Fitting a nanobody to a charged site on a sulfur carrier protein

How does a binder grip a surface where charged side chains, content in water, lie among greasy ones that prefer to be covered? That is the problem posed by this site on the molybdopterin synthase sulfur carrier subunit from Chloroflexota. All structures and outcomes here come from computation, with none measured in an experiment.

Target sequence: MEDILEIHLRLYSILREKLPSESKGQAILKLDGGASLQDLLDKFEISRKIVISLNGTHELDMSRQLQDGDRVKIFSSFSGG

Starting nanobody: QVQLQESGGGLVQAGGSLRLSCAASGRTGIIGLVGWFRQAPGKEREFVAAIYWRTGSTKYVDSVKGRFTISRDNSKNTVYLEMNSLKPEDTAVYYCGARHLIRVEVTGRYDMDYWGQGTQVTVSS

A model of the two together, with the target as the first chain:
Amino acid sequence: MEDILEIHLRLYSILREKLPSESKGQAILKLDGGASLQDLLDKFEISRKIVISLNGTHELDMSRQLQDGDRVKIFSSFSGG
Amino acid sequence: QVQLQESGGGLVQAGGSLRLSCAASGRTGIIGLVGWFRQAPGKEREFVAAIYWRTGSTKYVDSVKGRFTISRDNSKNTVYLEMNSLKPEDTAVYYCGARHLIRVEVTGRYDMDYWGQGTQVTVSS
Repeated sequence: MEDILEIHLRLYSILREKLPSESKGQAILKLDGGASLQDLLDKFEISRKIVISLNGTHELDMSRQLQDGDRVKIFSSFSGG
Repeated sequence: QVQLQESGGGLVQAGGSLRLSCAASGRTGIIGLVGWFRQAPGKEREFVAAIYWRTGSTKYVDSVKGRFTISRDNSKNTVYLEMNSLKPEDTAVYYCGARHLIRVEVTGRYDMDYWGQGTQVTVSS
């Protein structure tokens, strides 16, 4: 059995540029077991202030391991300007 | 983003041993799996062994089980393939491949995101 998980990702605002334009800010991702929210940020090179919704709940722990079927939404909390 | 450098290939007599190394550099934090693959003349590249970066889990093709060992040096971004009891049919160019921990698209079993240059292993009878 392959240890491959699947999650749904949605990126908002400027973060949508991290995905191909045809994806319209959304992607189905395949992950190896043990991948975390921080790994997701690293993959997409997201270094700005953000808010994460994991399965409809605000998630503050970037070390949280992702599970099959997780739905992740990432919002930019850019301030100032 | 990731560069892979293989070393350790050469000519060895049947029954002998070799240790291959695959050194990874660059953005190594995005690596999910490193694998060894081999390609004999006139044949398609075949999977040999893999190690999952996060769990340390290993997989082997049946023909090398008990003879080859894949391992990783945690203090270096280096993966090894210890090859023992070598046979002439192990003769091939050995490639190190790496793929991302997180992928946007479904890809085939052997669709690595990065490849090394290959190192020749020749086992004489």

Residues are numbered sequentially along each chain, without an antibody numbering scheme. Replacements are always in the binder, and each mutant is compared with the baseline, the best design so far.

1. What happens with R27L in CDR1 and R99K in CDR3? The modelled interaction gets much weaker, and no reliable pose emerges. In the baseline, Arg27 forms a salt bridge with target Glu45 and a hydrogen bond to the Asp42 backbone, while Arg99 pairs with target Asp32. Leucine can make neither polar contact and lysine keeps the charge, but their effects cannot be separated.

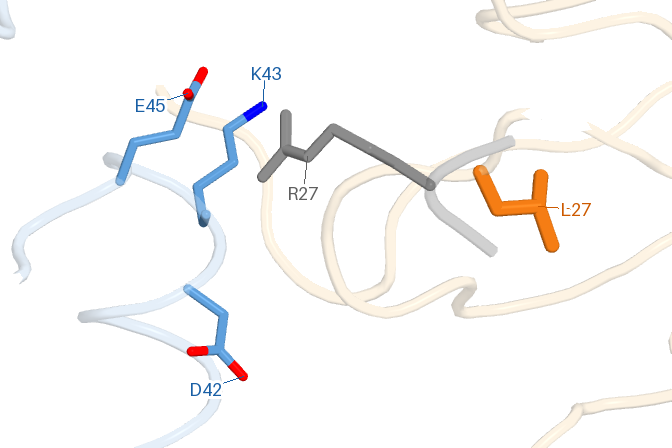
R27L laid onto the earlier design's pose near target Asp42, Lys43 and Glu45, with the old side chain gray, the new one orange and target residues blue. Throughout, dashed lines are the polar contacts of just the one model drawn; a bond that most other predictions lack is treated as absent in the text.

2. How does I102T in CDR3 fare? It weakens the modelled interaction. Ile102 packs against target Leu29, Leu31, Asp39, Leu40 and Lys43, and its backbone hydrogen-bonds to Lys43. Threonine keeps only the packing on Leu31 and Lys43, and the pose shifts. It is probably too small and polar for this leucine-lined patch.

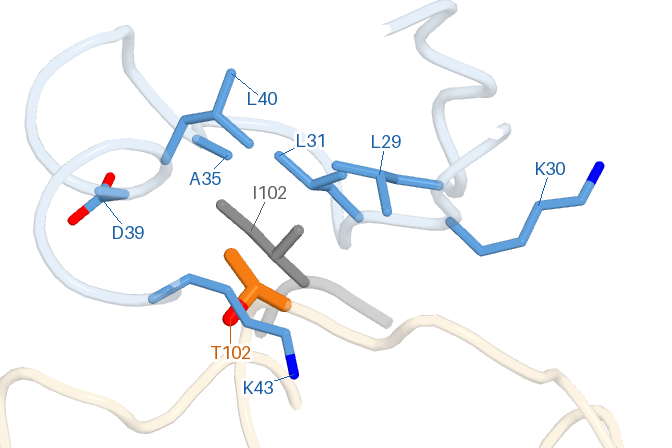
I102T among target Leu29, Leu31, Asp39, Leu40 and Lys43.

3. What follows from Y52P in CDR2 together with I102F? The modelled interaction is far weaker, with no dependable pose. Proline removes the ring that rests on target Asp32 and constrains the backbone, while phenylalanine may be too bulky for the leucine patch. Either could be responsible.

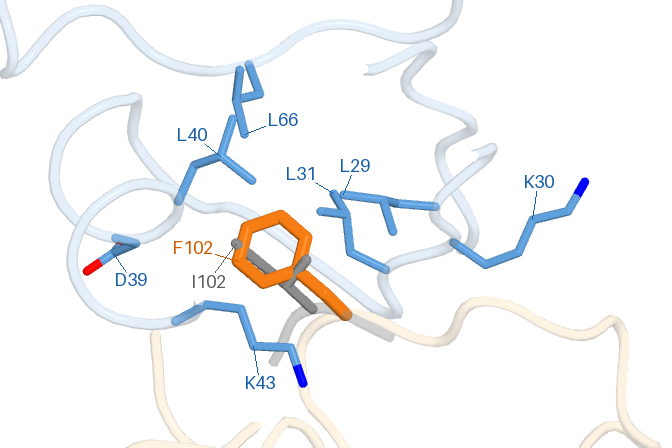
I102F with target Leu29, Leu31, Leu40 and Lys43.

4. What if Y52N accompanies R99K? The modelled interaction is about unchanged. Asn52 trades ring packing for hydrogen bonds to the backbone of target Asp32 and Gly33, and Lys99 keeps the salt bridge to Asp32. Lysine can therefore serve here, at least with this partner. Arg27 loses its contacts as small gains appear elsewhere.

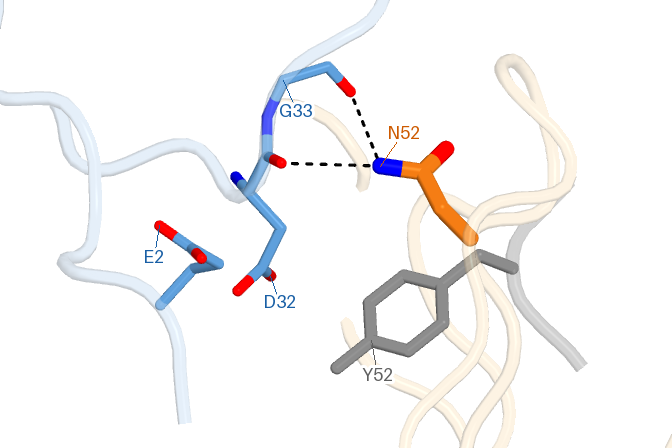
Y52N beside target Glu2, Asp32 and Gly33.

5. What does G32P in CDR1 do? The modelled interaction weakens sharply, leaving no trustworthy pose. The binder's Gly32 only grazes target Asp32, so lost contacts explain little. Proline may forbid a loop shape that flexible glycine allows.

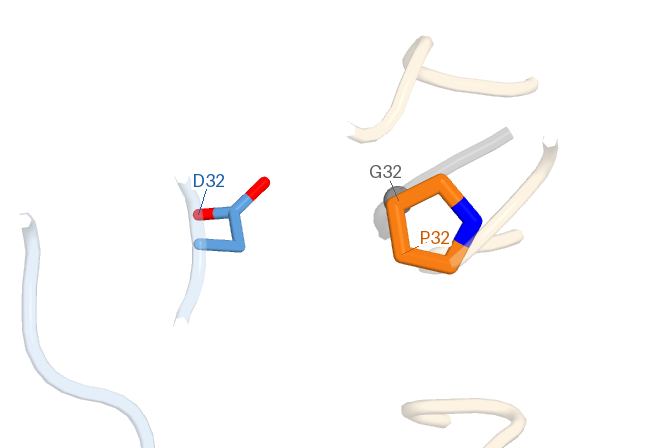
G32P near target Asp32.

6. Does T55N in CDR2 matter? Yes, the modelled interaction gets weaker. Thr55 brushes target Gly33, and asparagine brushes both Gly33 and Gly34. Arg27's contacts vanish, but that also happens at no net cost in mutant 4, so the cause is unclear.

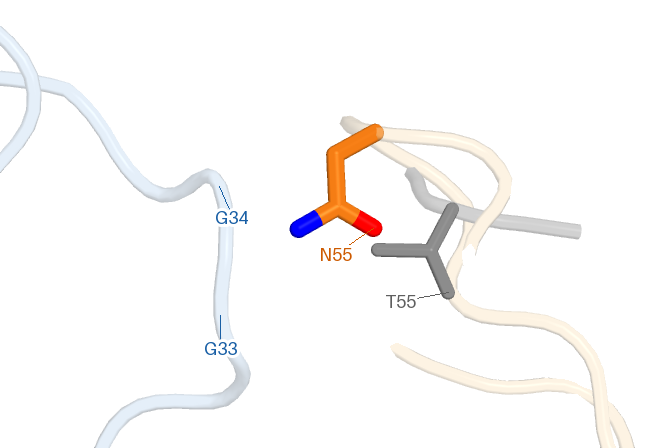
T55N beside target Gly33 and Gly34.

7. How do L101I and R109F, both in CDR3, work together? They give a weaker modelled interaction. Ile101 keeps leucine's backbone hydrogen bond with target Asp32 and its packing on Ala35 and Asp39, but stops packing on Asp32. Phe109 exchanges a salt bridge with target Glu2 for packing on Ile4, and Arg27 again lets go. Altered shape or lost charge could account for the decline.

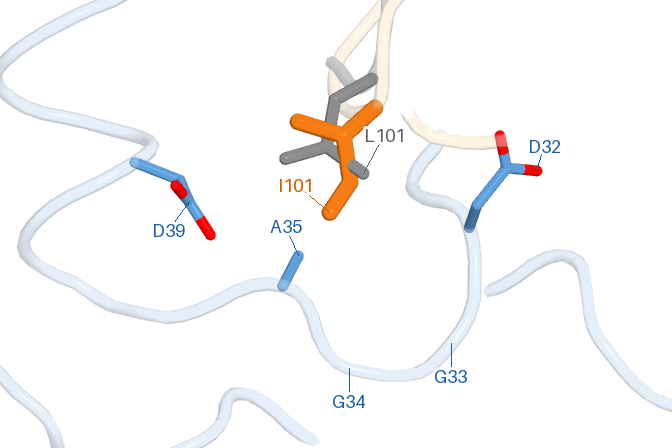
L101I with target Asp32, Ala35 and Asp39.

8. What comes of R54K and T55Y in CDR2? The modelled interaction weakens. Lys54 retains arginine's salt bridge with target Asp39 and packs on Gly34. Tyr55, where threonine made only slight contact, covers target Gly33 and Gly34 and hydrogen-bonds to Gln65. These added contacts do not explain the result.

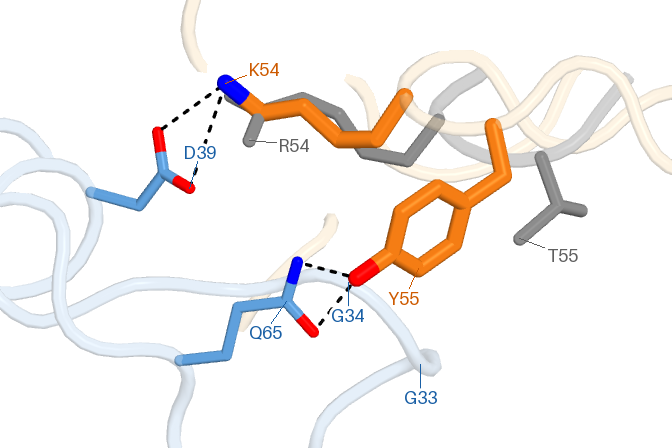
R54K and T55Y near target Gly33, Gly34, Asp39 and Gln65.

9. What is the effect of combining R99K and R109K? A far weaker modelled interaction results, without a credible pose. The arginines pair with target Asp32 and Glu2, respectively. Lysine preserves their charge but lacks their broad, flat hydrogen-bonding group. That may matter, although Lys99 is tolerated in mutant 4.

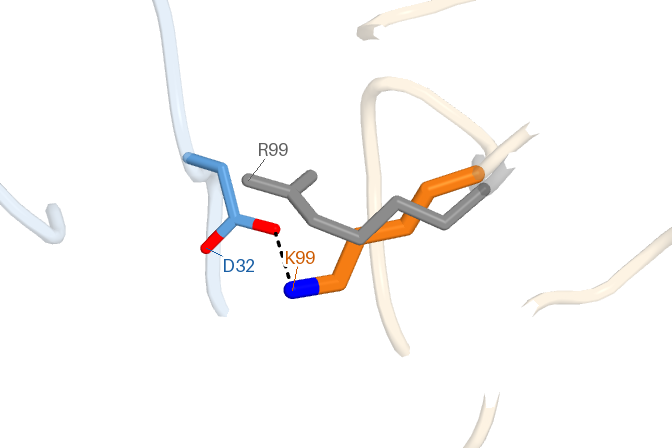
R99K near target Asp32.

10. Where do R99N and I102Y lead? The modelled interaction becomes much weaker, and the binder finds no convincing pose. Neutral Asn99 cannot form the salt bridge with target Asp32, and Tyr102 brings a large ring and a hydroxyl to the leucine patch. Both are plausible liabilities, and neither is isolated.

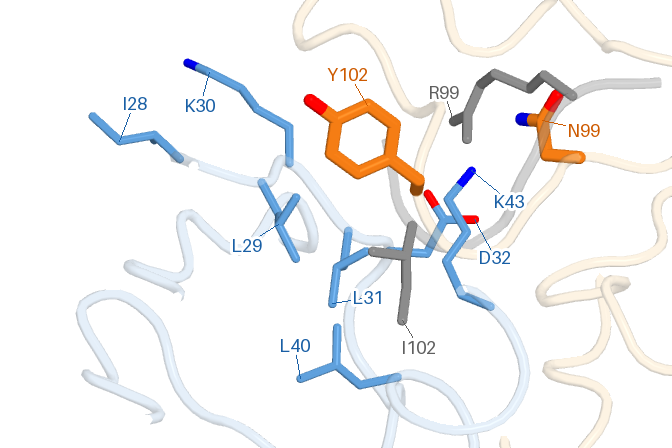
I102Y and R99N with target Leu29, Leu31, Asp32, Leu40 and Lys43.

11. What does E105A in CDR3 change? The modelled interaction gets stronger, and this mutant becomes the baseline. Glu105 has no steady target contact, whereas Ala105 packs on target Ile28 and makes a backbone hydrogen bond with it. A shorter side chain may let the loop settle along this strand. Binder Tyr52 and Ser57 also reach target Asp3, and Thr55 packs on Gly33, while Arg27's contacts disappear.

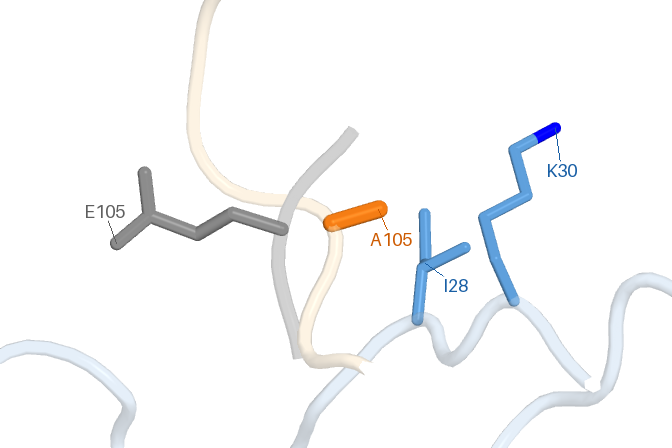
E105A beside target Ile28 and Lys30.

12. What about Y52F with V106D in CDR3? The pair strengthens the modelled interaction and is carried forward into the baseline. Phe52 keeps tyrosine's packing on target Asp3 and Asp32 and adds Ile4, a suitable neighbor for a ring without a hydroxyl. In this pose, neither valine nor aspartate at binder position 106 touches the target steadily. The visible gain is at 52, but the credit cannot be divided.

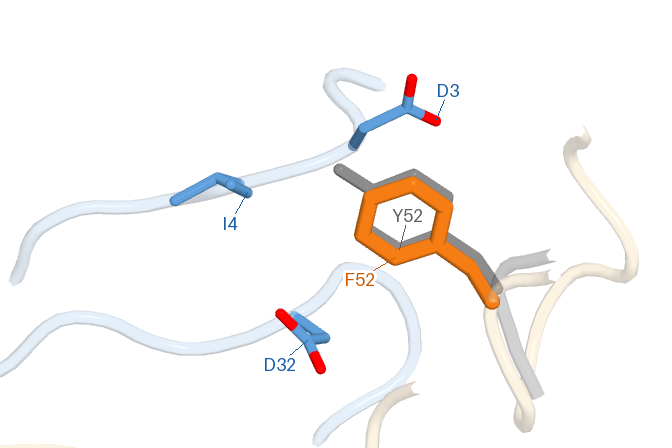
Y52F against target Asp3, Ile4 and Asp32.

13. How does the design respond to F52W and L101A? Its modelled interaction is much weaker. Trp52 still packs on target Asp32 but swaps Asp3 and Ile4 for Glu2. Ala101 keeps the backbone hydrogen bond yet loses all of leucine's packing on target Asp32, Ala35 and Asp39. Other CDR2 contacts fall away, even as Arg27 regains target Glu45. An oversized ring, an emptied space or both may be to blame.

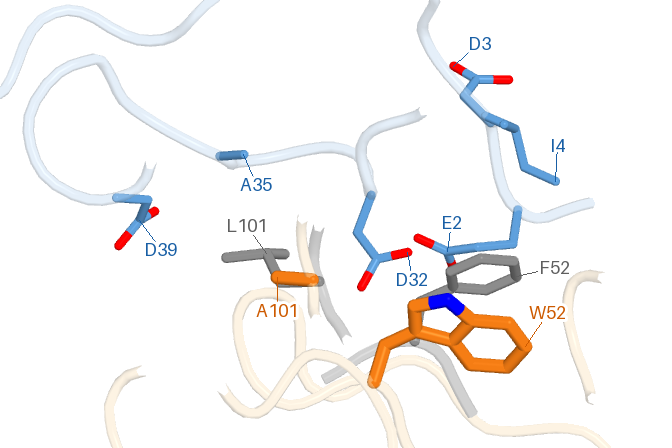
L101A and F52W with target Glu2, Asp3, Ile4, Asp32, Ala35 and Asp39.

14. What happens with A105D? The modelled interaction stays roughly level, so Ala105 remains. Aspartate loses both contacts with target Ile28 and only skims Lys30. Those contacts thus seem dispensable in this baseline, and negative charge alone is unlikely to explain glutamate's poorer showing. Length may matter more.

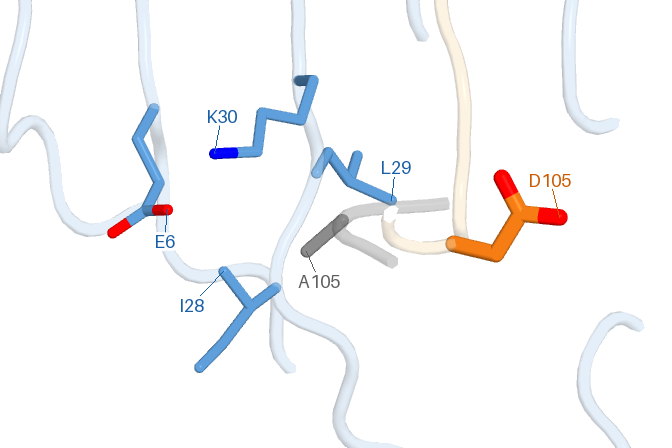
A105D near target Ile28 and Lys30.

15. What do L33R in CDR1 and H100R in CDR3 bring? The modelled interaction gets weaker. Both original residues touch the target only lightly. Arg33 gains a salt bridge and a backbone hydrogen bond with target Asp32, but Arg100 puts positive charge near target Lys43. Binder Ile102 loses its hydrogen bond to that lysine, and Phe52 and Arg103 lose some packing. Repulsion may outweigh the new attraction.

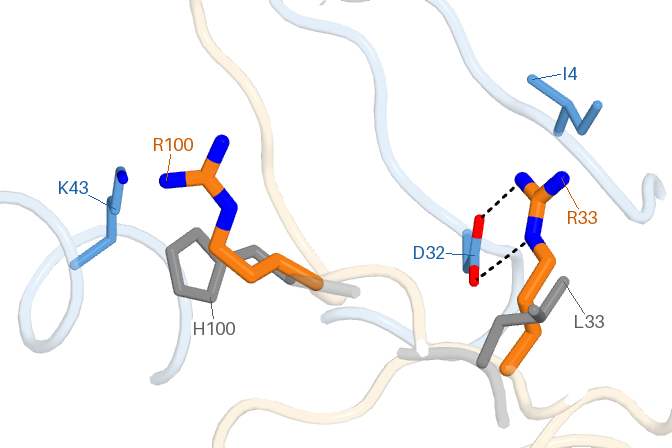
L33R and H100R with target Ile4, Asp32 and Lys43.

16. How much does R54N alone matter? The modelled interaction weakens greatly. Arg54 forms a salt bridge with target Asp39, packs on Gly34 and hydrogen-bonds to its backbone. Short, neutral asparagine merely grazes this region, and binder Phe52 and Thr55 lose packing too. Arginine's reach and charge appear to anchor CDR2.

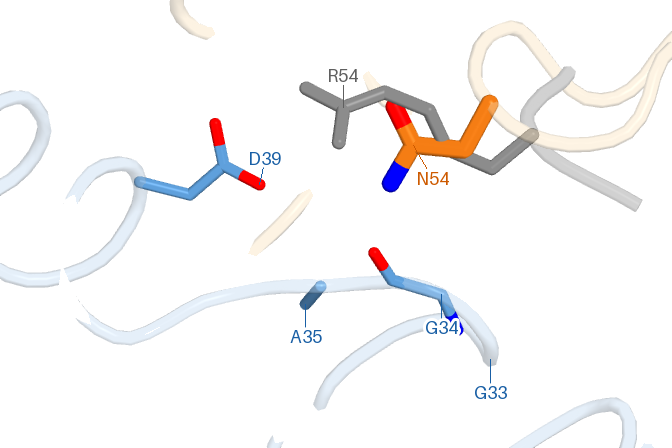
R54N near target Gly33, Gly34, Ala35 and Asp39.

17. What results from R103V in CDR3? The modelled interaction is far weaker. Valine preserves the backbone hydrogen bond with target Lys30 but loses arginine's packing on Lys30 and salt bridge with Asp32. Neighboring Ile102 also gives up target Leu29 and its hydrogen bond to Lys43. The long, charged side chain seems to help seat the loop.

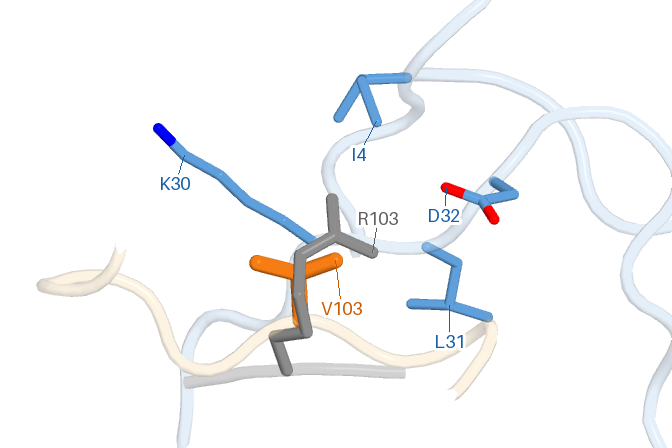
R103V beside target Lys30 and Asp32.

The best design is mutant 12, carrying Y52F, E105A and V106D. Its modelled interaction is far stronger than the starting design's, and its interface is predicted with confidence.

Final sequence: QVQLQESGGGLVQAGGSLRLSCAASGRTGIIGLVGWFRQAPGKEREFVAAIFWRTGSTKYVDSVKGRFTISRDNSKNTVYLEMNSLKPEDTAVYYCGARHLIRVADTGRYDMDYWGQGTQVTVSS

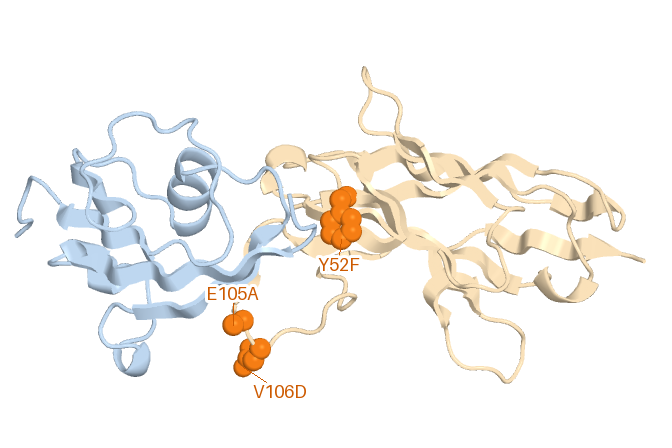
The final complex, with the target pale blue, the binder pale orange and the side chains that differ from the start as orange spheres.

What does this target want from a binder? The predictions favor a CDR3 that hydrogen-bonds backbone to backbone with target Ile28, Lys30 and Asp32, with Leu101 packed over Ala35 and Asp39 and Ile102 in the patch formed by Leu29, Leu31 and Leu40. They favor long, positive side chains facing the target's aspartates: Arg54 for Asp39, and Arg103 and Arg99 for Asp32. A short residue suits binder position 105, and phenylalanine at 52 fits against target Asp3, Ile4 and Asp32. Arg27's contacts appear expendable.

The predictions disfavor short, neutral residues at binder positions 54 and 103, threonine at 102, asparagine at 55 and proline at 32. With less certainty, because they come only in paired replacements, they also argue against aromatic rings at 102, alanine at 101, proline or tryptophan at 52, and arginine at 100 beside target Lys43.